# Substitutions in a minibinder against a Spirosoma DjlA domain protein

The target was a co-chaperone DjlA N-terminal domain-containing protein from Spirosoma, possibly a single domain of it: MAVQDLYMGLGALAYAVAKADGQLHSAESRAIRELLEAEPFGDVARCAFTLKEFHNDSPEEAYQFALRYFEANKRFLDRQRKFHFLRIAHTIADSHNDISDCERALLDRLKADLETL

The starting binder had 93 residues: DEDIKEEFAKEIINALDLDKFLEEFKDKFESEEEYEEFVDETKEAFKAFLIFLMSGLGGGEIRRRFRRNRPLLRRLLRFFLFSQLDRYRRRRQ

Co-folded model of the target and the binder:
Amino acid sequence: MAVQDLYMGLGALAYAVAKADGQLHSAESRAIRELLEAEPFGDVARCAFTLKEFHNDSPEEAYQFALRYFEANKRFLDRQRKFHFLRIAHTIADSHNDISDCERALLDRLKADLETL
Amino acid sequence: DEDIKEEFAKEIINALDLDKFLEEFKDKFESEEEYEEFVDETKEAFKAFLIFLMSGLGGGEIRRRFRRNRPLLRRLLRFFLFSQLDRYRRRRQ
Repeated sequence: MAVQDLYMGLGALAYAVAKADGQLHSAESRAIRELLEAEPFGDVARCAFTLKEFHNDSPEEAYQFALRYFEANKRFLDRQRKFHFLRIAHTIADSHNDISDCERALLDRLKADLETL
Repeated sequence: DEDIKEEFAKEIINALDLDKFLEEFKDKFESEEEYEEFVDETKEAFKAFLIFLMSGLGGGEIRRRFRRNRPLLRRLLRFFLFSQLDRYRRRRQ
């Protein structure tokens, strides 16, 4: 178990948020990979995001996969990182102009789920 | 081109000792037949995934990073194997 595995979870989460409205286009994928590259373990997060693209998981499947990784590594997931990950998810949701009802629901779930870890 | 990506994928699979990682998953299956099916599917899928990564993230950059960073490769492989297991189980429900 390691902090890098949290960032595998972040990549899956980023995919879940980006896919929440059903479609994920190439320009959006590139923008998200650039956003993740700025993170401390950006290579890890980008590869995880790309794997979820490869598998074409549903948003719910990717979200649950991310939560399993967060729970398995929760000793490294302090309040500061929880807030940071939530901010990244919010940034991705905002990239589509207005946050959709699907994205808002997912962000509300994420906040609650991270608080119970 | 595709030939370069294919040869690199083979290089990585050999370097990672993929069979060793797959053995760690053997006890997650009720039968040898199910395990062998998972192994065959997963080997083909991992090769395809490596090619997909090079197409999506830049082939030259990915090849350099994976040659220099064995821990990244191992972490990605474990992540991939858990994702493959989830998909295998969903198809068999």

The site was largely helical. Binder helix 3 lay against target C47, T50, L51 and F54, and helix 4 passed target D43 and R46. Helix 5 ran across target M8, F65 and Y69 toward a polar edge formed by target H55, D57 and E61.

Every structure and binding outcome here was computed, not measured. Each mutant was made from the template, meaning the best design so far. Residues belong to the binder unless marked as the target's.

## F52K and R90A

This mutant was predicted to bind less strongly than the starting template. F52 had covered target T50, E53 and F54, whereas lysine reached only the last. Alanine gave up the salt bridges from R90 to target D57 and E61.

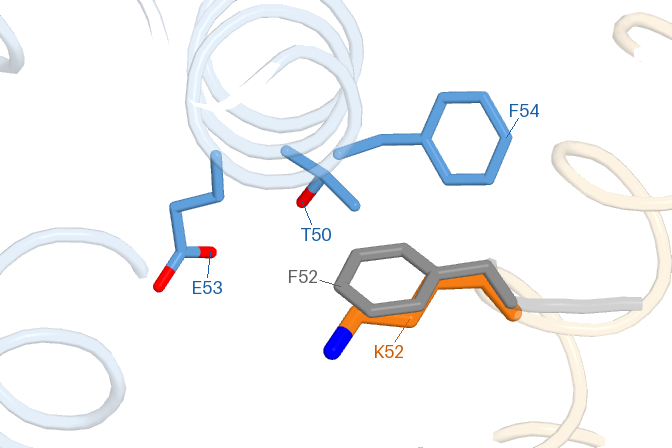
F52K beside target T50, E53 and F54, with the old side chain gray, the new one orange and target residues blue. Throughout, dashed lines are the polar contacts of just the one model drawn; the text follows the consensus of the predictions, so the two can differ.

## F49L and R87Q

These substitutions made predicted binding much weaker. Leucine still met target L51 and F54, though with a smaller side chain. Glutamine stayed against target H55 but lost arginine's hydrogen bond to that residue's backbone and its salt bridge to target D57.

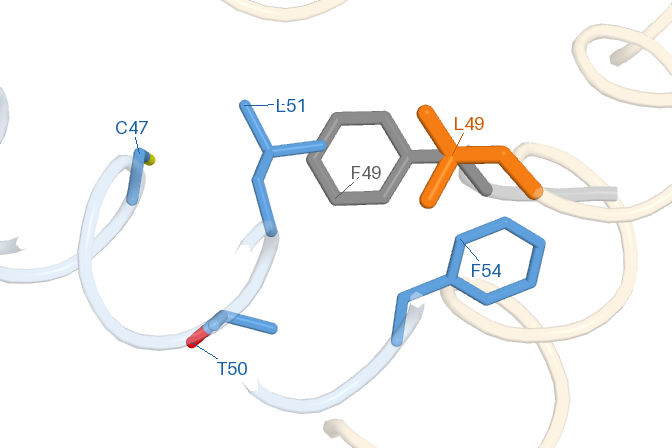
F49L among target C47, T50, L51 and F54.

## F49I and R75F

Predicted affinity fell sharply. F49 had rested on target L51 and F54, and R75 had formed a salt bridge with target D5, which phenylalanine cannot do. The mutant could not be placed reliably, so its new contacts were unknown.

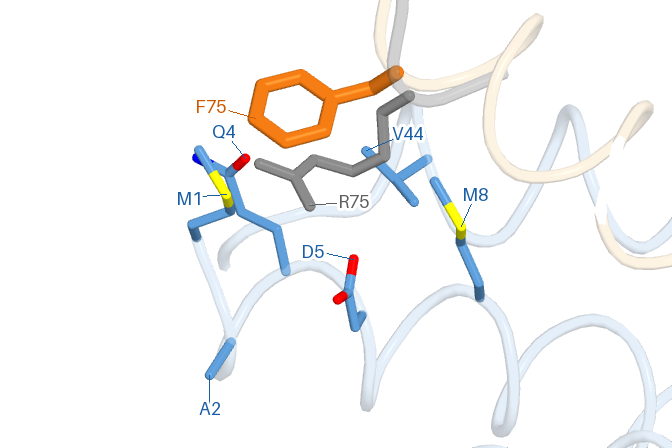
R75F near target Q4, D5, M8 and V44.

## F66K and R90F

The modelled mutant associated far less readily than the template. Lysine lost the nonpolar contact between F66, on helix 4, and target C47. F90 still touched target E61 but had no charge to pair with that acidic edge.

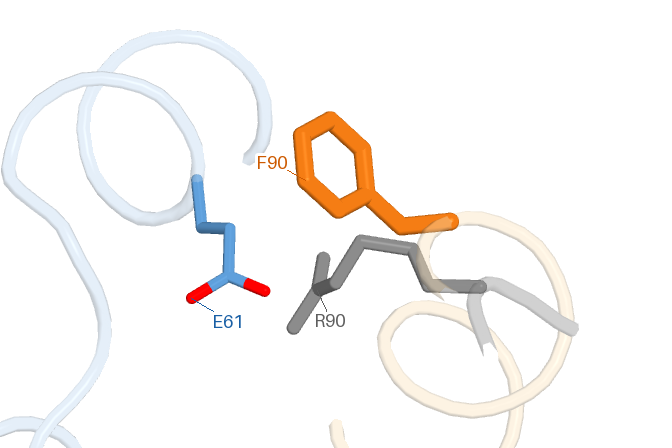
R90F beside target E61, with the old binder laid onto the new pose.

## F52Y and F79D

This pair was predicted to strongly disfavor complex formation. Y52 kept the old ring's contacts and added a hydrogen bond to target E53. D79 hydrogen-bonded to target Y69 but no longer reached target A48, L51 or K52. Placing a short, charged group in that mostly nonpolar pocket was plausibly costly.

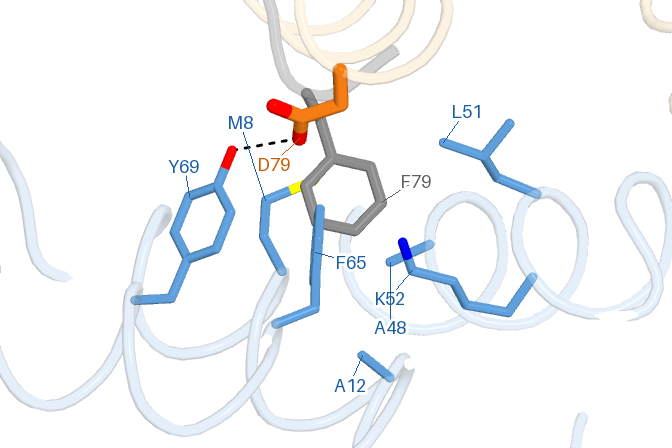
F79D among target M8, A48, L51, K52, F65 and Y69.

## F52Y and I62E

This mutant was expected to bind more strongly and became the template. Y52 lay on target T50 and F54, releasing target E53, while position 62 had no stable contact before or after. Elsewhere, F49 gained target T50 and F80 gained target F54. R65 left the like-charged target R46 but also lost its salt bridge to target E37. Better packing or less repulsion may have helped, though neither substitution was tested alone.

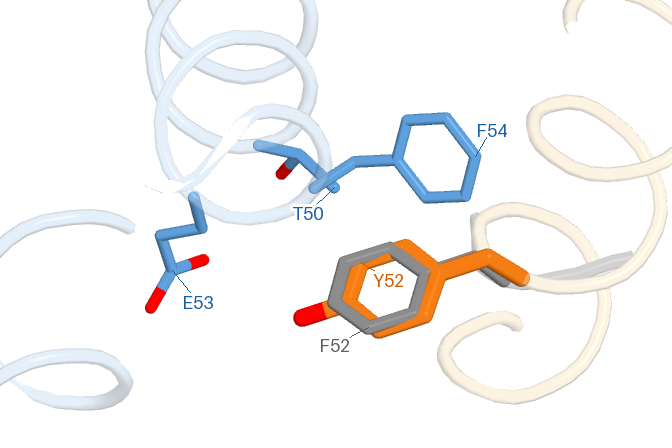
F52Y beside target T50, E53 and F54.

## F49Y and R75P

These substitutions made computed binding much weaker than the new template's. Y49 traded contact with target T50 for a hydrogen bond to the backbone of target C47. P75 only grazed target Q4, D5 and M8 and formed no salt bridge. Proline may also have distorted helix 5.

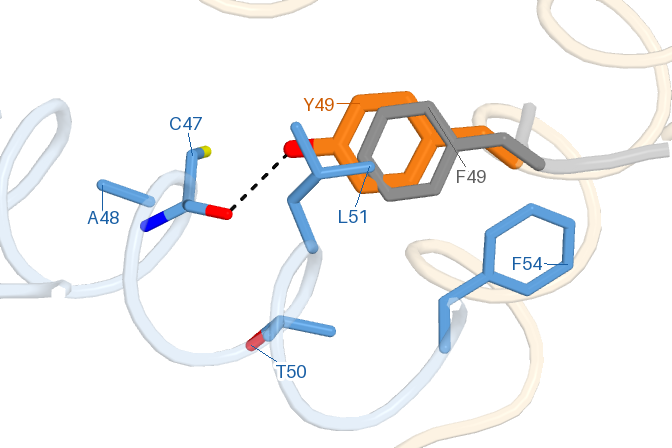
F49Y near target C47, T50, L51 and F54.

## R75L and S83L

Predicted affinity dropped steeply. L75 lost the salt bridge to target D5 and scarcely reached the surface. L83 met target L51, H55 and F65, but could not replace serine's hydrogen bonds to target K52 and H55.

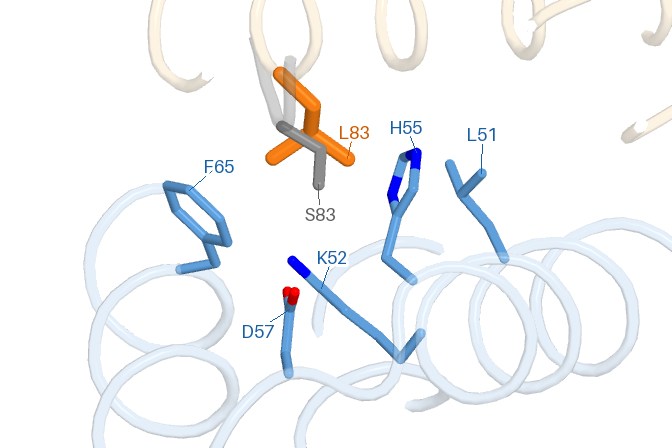
S83L among target L51, K52, H55 and F65.

## R75K and R90W

This mutant was predicted to associate much less readily. Lysine kept the salt bridge to target D5 and hydrogen-bonded to the backbone of target M1, but lost target M8. Tryptophan rested on target E61 without R90's salt bridges. Keeping the charge at position 75 was therefore insufficient in this pairing.

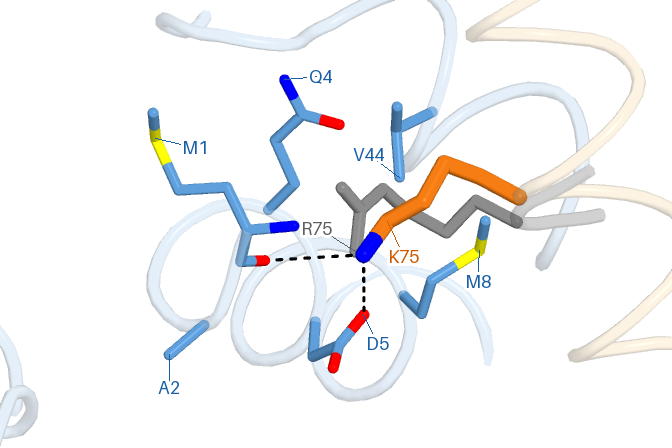
R75K near target M1, Q4, D5 and M8.

## L76D and F79L

In the model, this pair heavily disfavored complex formation. L76 had covered target M8 and C47, beside the pocket holding F79. No reliable arrangement emerged, so a penalty for burying aspartate or underfilling the pocket remained an inference.

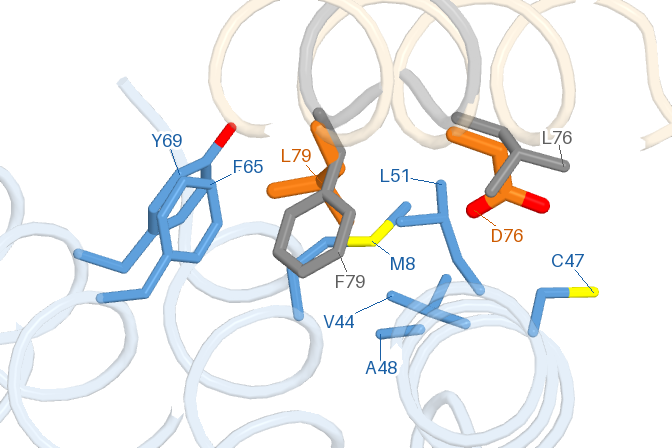
L76D and F79L laid onto the earlier design's pose, near target M8, C47, L51, F65 and Y69.

## L72Q and F79N

This mutant was expected to bind far less strongly. L72 had lain against target D43 and V44, whereas glutamine only brushed target D43 and R46. Small, polar N79 touched just target M8 and C47, leaving the pocket's aromatic wall. The binder shifted, and R75 lost its salt bridge to target D5.

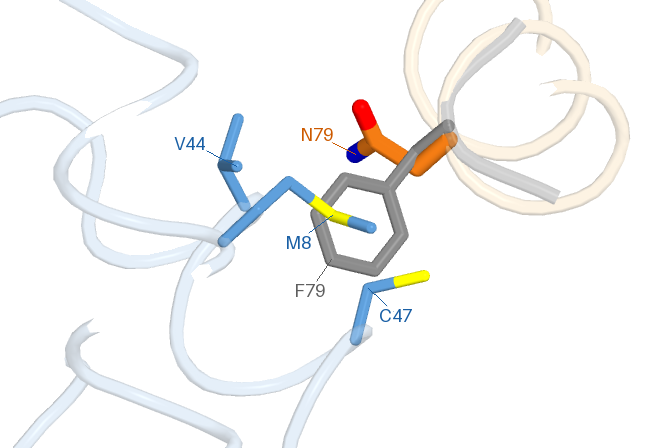
F79N near target M8, V44 and C47, with the old binder laid onto the new pose.

## L72I and R78L

These substitutions made predicted binding much weaker. Isoleucine kept target V44 but lost target D43, and position 78 only skimmed target Y69 in either form. R75 also lost target M8, and F80 lost target F54. These modest changes did not readily explain so large a decline.

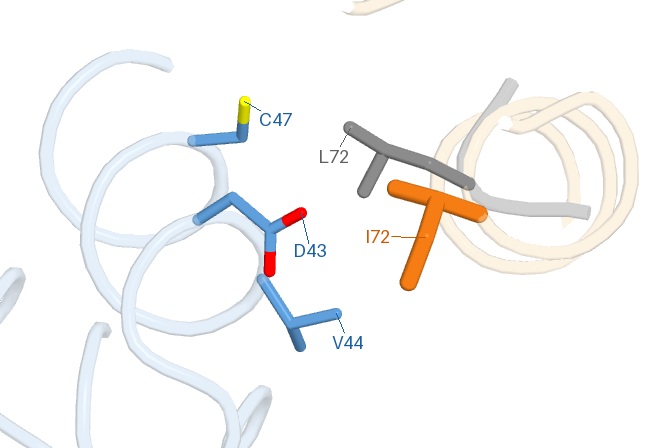
L72I beside target D43, V44 and C47.

## L72V and R75V

Predicted affinity went far down. V72 lost target V44, while V75 retained target M8 but gave up target Q4 and the salt bridge to target D5. Valine's short reach and low helix propensity may both have mattered.

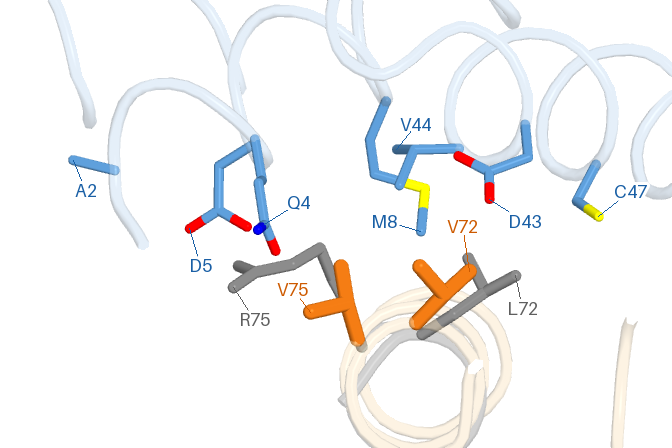
L72V and R75V near target Q4, D5, M8, D43 and V44.

## R75L and F79Y

The modelled mutant associated less readily than the template. L75 again lacked the salt bridge to target D5. Y79 preserved the pocket contacts and added a hydrogen bond to the backbone of target A48. The decline was smaller than with R75L and S83L, suggesting that F79Y was the better tolerated partner.

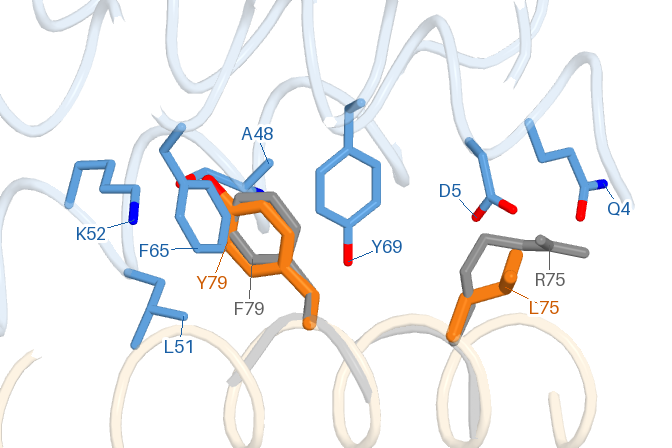
R75L and F79Y near target Q4, D5, A48, F65 and Y69.

## A48E and G56V

This pair was predicted to favor complex formation, and both substitutions joined the template. Position 48 touched target F54 before and after. Where glycine had made no stable contact, valine met target R33 and T50, plausibly extending the packing of helix 3, although its share of the gain was not isolated. L57 reached target R46, and E62 formed a salt bridge with it, though that bridge had also appeared in several rejected mutants.

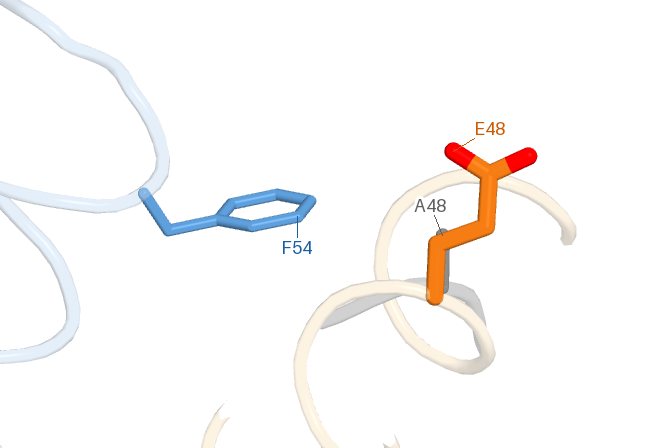
A48E beside target F54.

## F66E and Q84S

This mutant was predicted to bind much less strongly than the updated template. Glutamate lost the ring's contact with target C47 and hardly reached target R46, whose salt bridge with E62 disappeared. The shorter serine lost Q84's hydrogen bond to target H55.

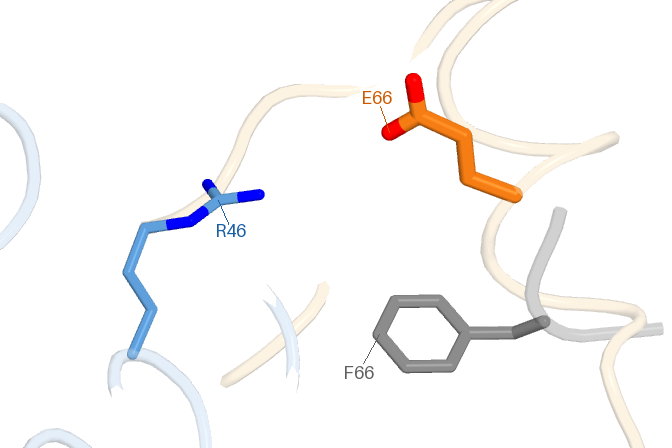
F66E beside target R46, with the old binder laid onto the new pose.

## The final design

The best design carried A48E, F52Y, G56V and I62E: DEDIKEEFAKEIINALDLDKFLEEFKDKFESEEEYEEFVDETKEAFKEFLIYLMSVLGGGEERRRFRRNRPLLRRLLRFFLFSQLDRYRRRRQ

Its predicted binding was far stronger than the starting binder's, and its interface was modelled with confidence.

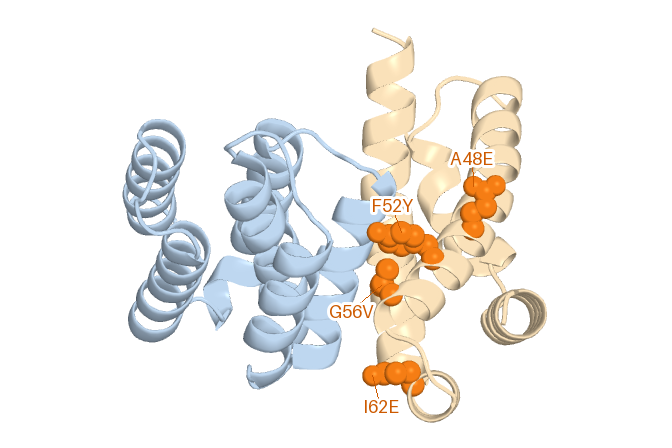
The final complex, with the target pale blue, the binder pale orange and side chains that differ from the start as orange spheres.

## What the predictions favored

Because substitutions came in pairs, each positional preference was an inference. The predictions favored a nonpolar core, with an aromatic ring at position 79 among target M8, L51, F65 and Y69. Around it sat leucines at 72 and 76, F66 on target C47, and F49 on target L51 and F54.

They also favored keeping the polar contacts of helix 5: arginine at 75 for target D5, arginines at 87 and 90 for the edge formed by target H55, D57 and E61, and hydrogen bonds from S83 and Q84. The gains came on helices 3 and 4, with tyrosine at 52, valine at 56 and glutamates at 48 and 62, the last facing target R46.

The changes to avoid were charges at 52, 66, 76 or 79, loss of the ring at 79, replacement of the interface arginines on helix 5, and even conservative exchanges at 49 and 72.